The starting design is a helical minibinder of 94 residues, and the model cannot seat it on its target with any confidence. That target is a lactose phosphotransferase system repressor from an unclassified Streptomyces, possibly just one domain of it.

Target sequence: MPRAQRTPGRGLPCEERRELIAGTVRTKGRVRVADLVRELGVSRMTIHRDLQHLDARGLVRRIRSGADSVDPVGPPDPVGPVDPTASTAPAA

Starting design: PPPVSEEELERIYRRLISVIFRRLVKDNEEEQEKLRRVRRKAWEDEEFREFARENYSYWLEVIRKPRRRNIRNIYYHFLDIVEELEEEEEEEEQ

All structures here are computed, and every effect comes from comparing predicted interfaces, with nothing measured. Each new design is built on the best one so far, called the working design, and judged against it.

The first design, N55D+N73G, changes asparagines in the binder's third and fourth helices, whose contacts are unknown without a settled pose. It comes out ahead in the prediction and becomes the working design. Binder Asp55 packs against target Arg49 and forms a salt bridge with it, while Gly73 grazes target Asp55 and Arg62. Either the charge pair or the room left by glycine could be responsible.

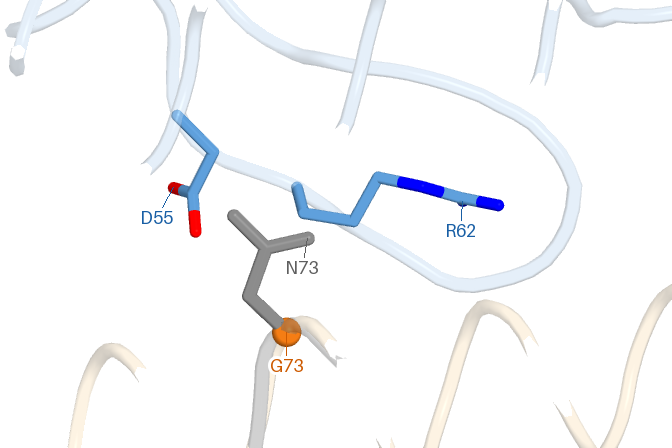
N73G near target Asp55 and Arg62, with the old binder laid onto the new pose; old side chains are gray, new ones orange and target residues blue. Here and below, any dashes link polar atoms that lie close in one sampled model; the text counts only contacts that most of the models share.

L24M edits a leucine in the binder's first helix that has no consistent contact with the target. Predicted binding is essentially unchanged, so leucine stays. Methionine finds no steady partner either, which probably explains the indifference.

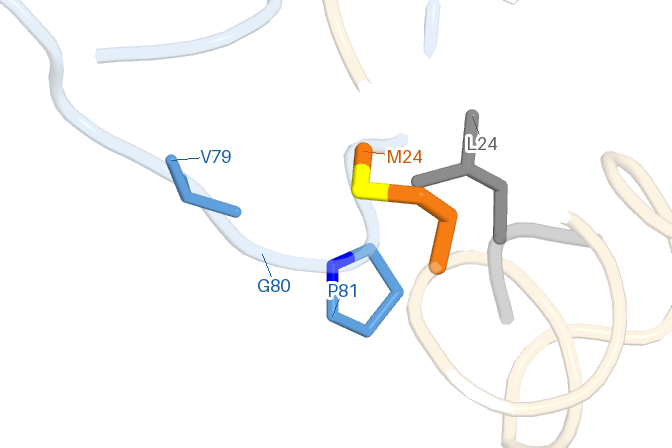
L24M with target Val79, Gly80 and Pro81.

In E47S+F51Y, both original residues lie in the third helix and rest on target Met45, with Phe51 also against target Arg49. The pair is predicted to impair binding, and the pose becomes uncertain. Serine may be too short to cover the methionine, or the tyrosine hydroxyl may fit poorly there.

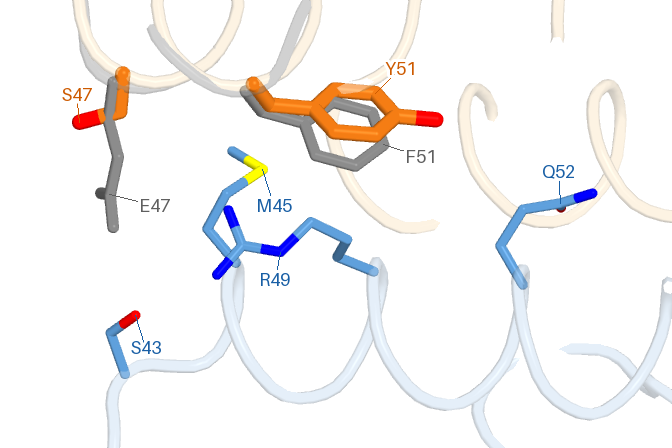
E47S+F51Y with target Ser43, Met45, Arg49 and Gln52.

L24F+L79F+I81F introduces three phenylalanines. Leu24 has no regular partner, but in the fourth helix Leu79 lies against target Arg64, and Ile81 against target Met45 and His48. This design comes out behind in the prediction, without a reliable pose. Rigid rings may crowd the two contact sites, though no single edit can be blamed.

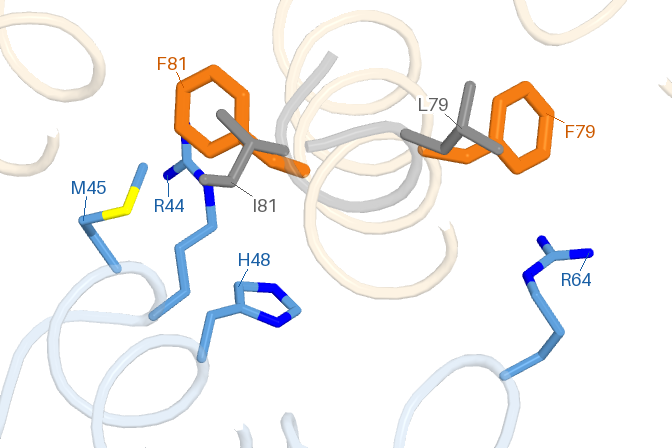
L79F and I81F with target Arg44, Met45, His48 and Arg64.

Y76L replaces a fourth-helix tyrosine that lies on the target's strand at Arg62, Ile63 and Arg64. It is predicted to boost binding greatly and is carried forward. Leucine covers the same three residues, and binder Arg72 gains a hydrogen bond to the backbone of target Arg62. The smaller nonpolar side chain plausibly lets the helix settle more snugly against the strand.

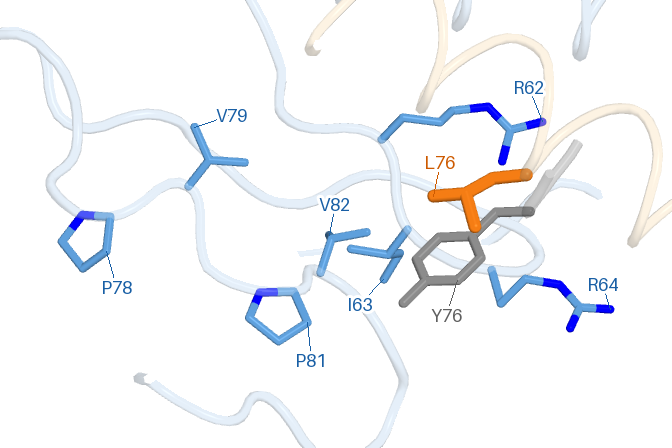
Y76L with target Arg62, Ile63, Arg64, Pro78, Val79, Pro81 and Val82.

R69L+E83W changes two charged residues in the same helix. Arg69 packs and forms a salt bridge with target Asp55, and hydrogen-bonds to the backbone of target Asp55 and Val60; Glu83 pairs with target Arg64. The design falls far behind in the prediction and has no dependable pose. Neither replacement can form a salt bridge, a likely cause.

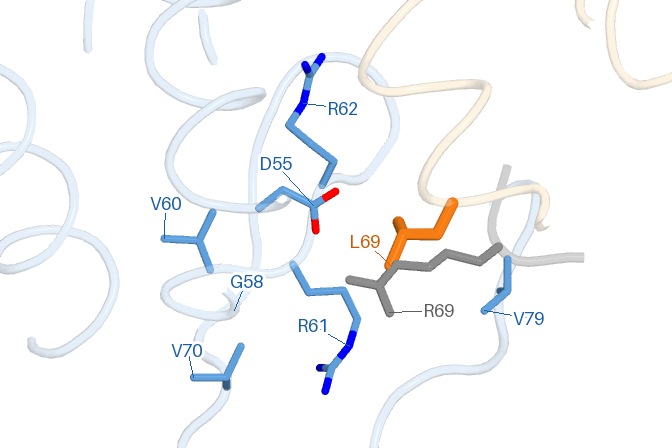
R69L with target Asp55, Gly58, Val60, Arg61, Arg62, Val70 and Val79.

Next is Y58F+L79A. Tyr58, in the third helix, leans on target Gln52, while Leu79 packs on target Arg64 and makes a backbone hydrogen bond to it. Together the edits are predicted to diminish binding. Phe58 reaches target Gln52, His53 and Ala56, and binder Asp55 gains a hydrogen bond to that histidine, but Ala79 only brushes target Arg64. Lost packing at position 79 is the likelier cost.

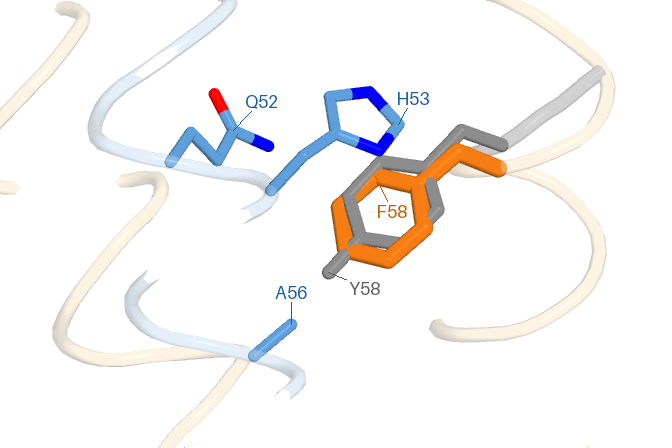
Y58F with target Gln52, His53 and Ala56.

E54S+N70D edits a glutamate that skims target Arg49 and an asparagine that sits on target Ala56. The prediction puts it far behind. Ser54 does hydrogen-bond to target Arg49, but Asp70 makes only glancing contact with target Gln52 and Ala56, and binder Asp55 loses a hydrogen bond to that glutamine. One new hydrogen bond apparently cannot offset the other changes.

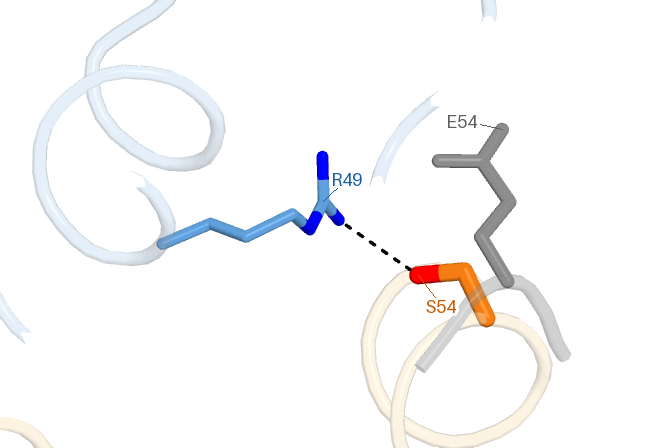
E54S with target Arg49.

L79V+E84Q alters the leucine on target Arg64 along with Glu84, which packs and forms a salt bridge with target Arg44 and hydrogen-bonds to target His48. It is predicted to impair binding severely, and no clear pose remains. Valine has less reach and glutamine has no charge, so both contacts may suffer.

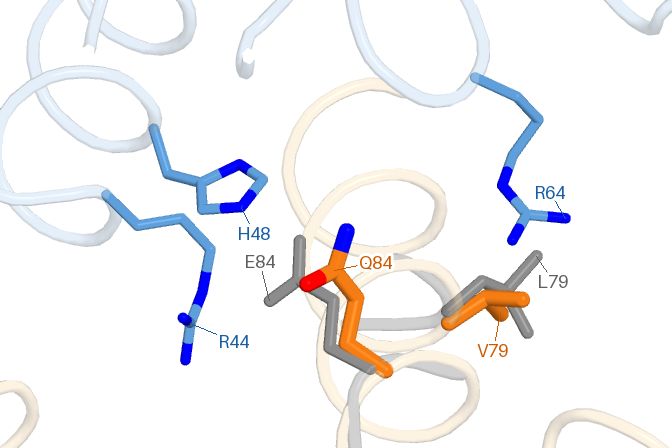
L79V+E84Q laid onto the working design's pose, with target Arg44, His48 and Arg64.

With I74W+L76K, the edits fall on an isoleucine at the edge of target Gln52 and the leucine covering target Arg62, Ile63 and Arg64. The design comes out far behind in the prediction, its placement uncertain. Lysine would bring positive charge between two target arginines, and tryptophan may be too bulky for its site.

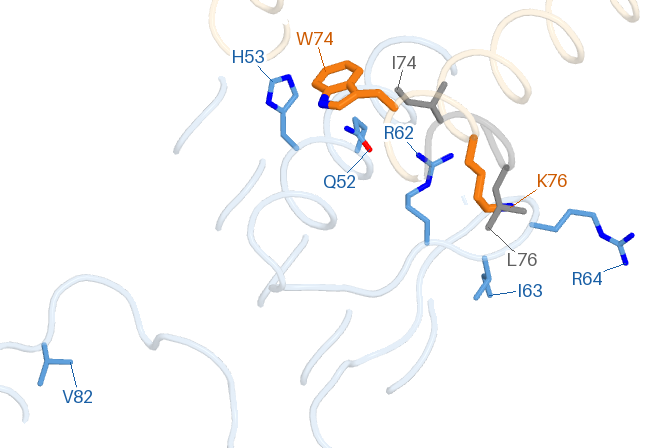
I74W+L76K with target Gln52, His53, Arg62, Ile63, Arg64 and Val82.

R69V+R72E replaces two binder arginines. Arg69 holds target Asp55 and Val60, and Arg72 bonds to the backbone of target Arg62 while sitting near the like charge of target Arg61. The combination is predicted to diminish binding sharply, and the model cannot place it reliably. Neither new side chain can donate a hydrogen bond to a backbone carbonyl, which may be why.

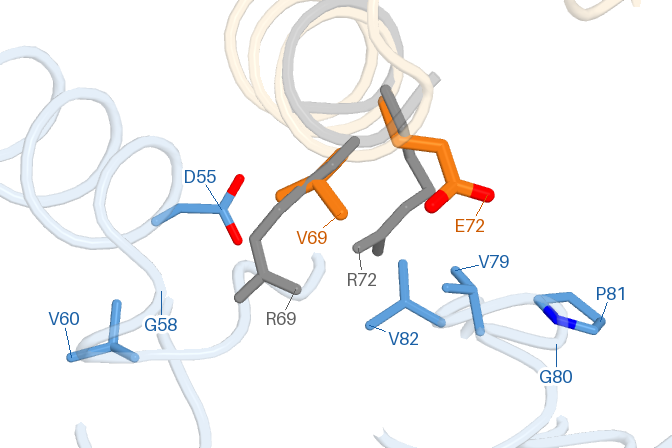
R69V+R72E laid onto the working design's pose, with target Asp55, Gly58, Val60, Val79, Gly80, Pro81 and Val82.

R69E+L79S takes the arginine at target Asp55 together with the leucine at target Arg64. This design lands far behind in the prediction, with no settled pose. Glutamate would face a like charge, and serine offers little surface for packing.

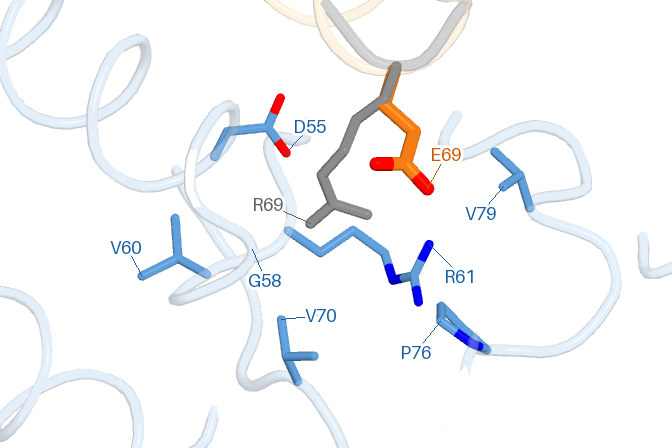
R69E laid onto the working design's pose, with target Asp55, Gly58, Val60, Arg61, Val70, Pro76 and Val79.

F48Y adds a hydroxyl to a third-helix ring that only just reaches target Met45. It is predicted to impair binding greatly. Tyr48 now packs on that methionine and binder Glu54 on target Arg49, and binder Lys34 no longer sits near the like charge of target Arg64. The hydrogen bond from binder Asp55 to target Gln52 is lost, but the contacts do not explain so large a drop.

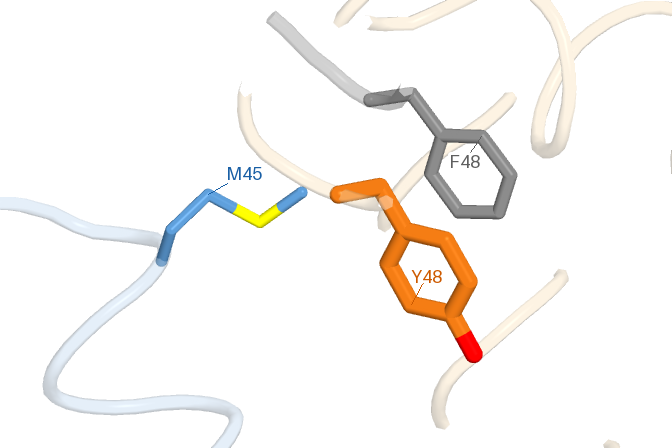
F48Y with target Met45.

F48V+E54Q+R69A combines edits at two light contacts, Phe48 by target Met45 and Glu54 by target Arg49, with one at the arginine on target Asp55. Predicted binding is much diminished, and the pose is unresolved. Alanine cannot make the arginine's bonds, although the other edits may share the cost.

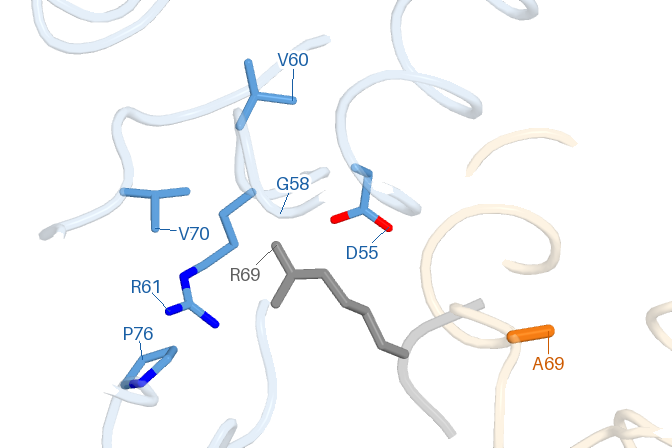
R69A laid onto the working design's pose, with target Asp55, Gly58, Val60, Arg61, Val70 and Pro76.

R72E alone reverses the charge of the residue that lies near target Arg61 and bonds to the backbone of target Arg62. It comes out behind in the prediction. Glu72 keeps no steady contact, and binder Asp55 loses its bond to target Gln52. The backbone bond seems to be worth more than relief from repulsion. The drop is smaller than with R69V+R72E, suggesting that Arg69 matters too.

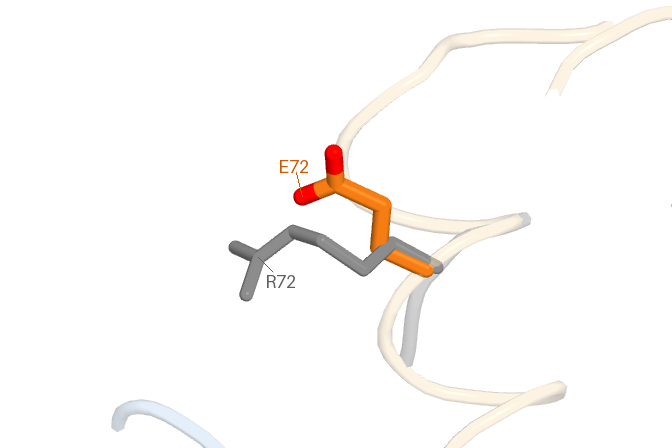
R72E with the old binder laid onto the new pose and no target residue near enough to draw.

R69H+R72Q+G73R changes the arginines that bond to the target's backbone, plus the glycine beside target Asp55 and Arg62. It is predicted to impair binding heavily and yields no trustworthy pose. Histidine and glutamine may be too short to keep those bonds, and an arginine at position 73 may crowd target Arg62.

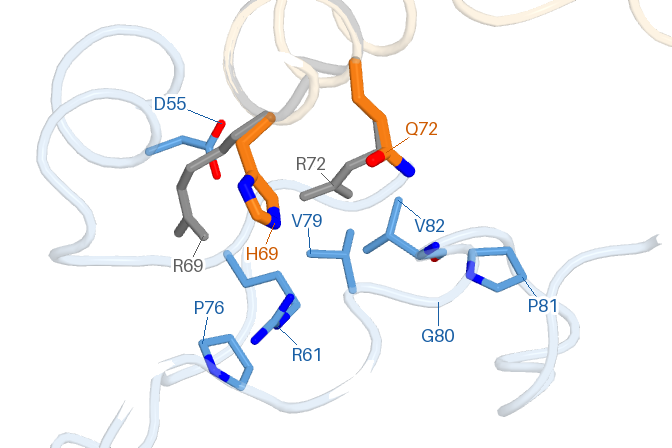
R69H and R72Q laid onto the working design's pose, with target Asp55, Arg61, Pro76, Val79, Gly80, Pro81 and Val82.

L24Y+E54L+H77T spans three helices. Leu24 has no steady contact, Glu54 skims target Arg49, and His77 rests on target His48. The set is predicted to improve binding greatly, and all three edits join the working design. Leu54 packs on target Arg49, while Thr77 stays against target His48 and adds hydrogen bonds to target Gln52 and Arg62. Tyr24 finds no regular partner, and binder Asp55 gives up its bond to target Gln52. The new packing and threonine's bonds are plausible contributors, but their shares cannot be separated.

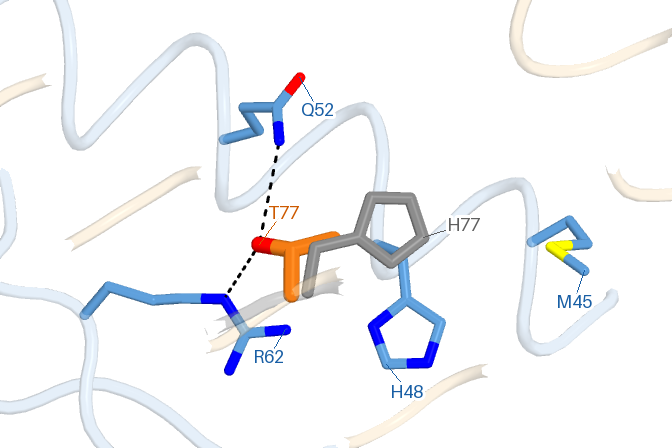
H77T with target Met45, His48, Gln52 and Arg62.

Y58F on its own removes the hydroxyl from a ring now lying on target Gln52 and Ala56. The prediction puts it about level, so tyrosine is kept. Phe58 retains both contacts and adds target His53, and binder Asn70 comes to rest on target Ala56. The hydroxyl appears dispensable, which points toward L79A as the earlier cost in Y58F+L79A, although the background differs.

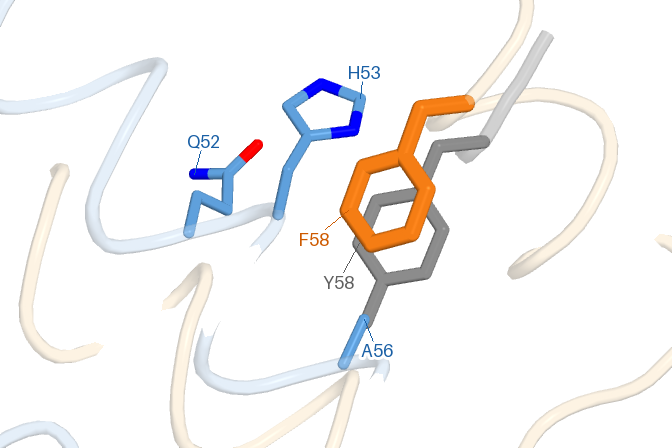
Y58F with target Gln52, His53 and Ala56.

The best design overall carries L24Y+E54L+N55D+N73G+Y76L+H77T. It comes out far ahead of the start in the prediction, with a confidently modelled interface.

Final design: PPPVSEEELERIYRRLISVIFRRYVKDNEEEQEKLRRVRRKAWEDEEFREFARLDYSYWLEVIRKPRRRNIRGIYLTFLDIVEELEEEEEEEEQ

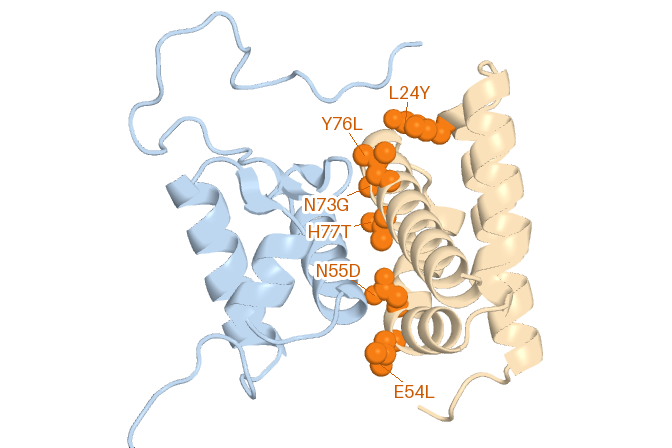
The final complex, with the target pale blue, the binder pale orange and side chains that differ from the start as orange spheres.

The predictions favor a binder that lays its third and fourth helices across the target's helical face, from Arg44 to Ala56, and the neighboring strand around Arg62. The site is rich in arginine, and acidic binder residues meet it: Asp55 pairs with target Arg49, Glu83 with target Arg64, and Glu84 sits against target Arg44 and His48. Binder Asp80, never edited, forms salt bridges with target Arg62 and Arg64.

Packing matters alongside charge. The favored design has leucines at 76 and 79 on the target's strand, Leu54 on target Arg49, Phe51 and Ile81 over target Met45 and His48, and either tyrosine or phenylalanine at 58. It keeps position 73 small and uses Thr77 to link target Gln52 and Arg62, while binder Arg69 and Arg72 supply hydrogen bonds to the target's backbone.

The clearest things to avoid, each isolated by a single edit, are tyrosine at binder positions 48 or 76 and glutamate at 72. The predictions also disfavor every design that replaces Arg69 or Leu79, or puts lysine at 76, though those edits always come with others.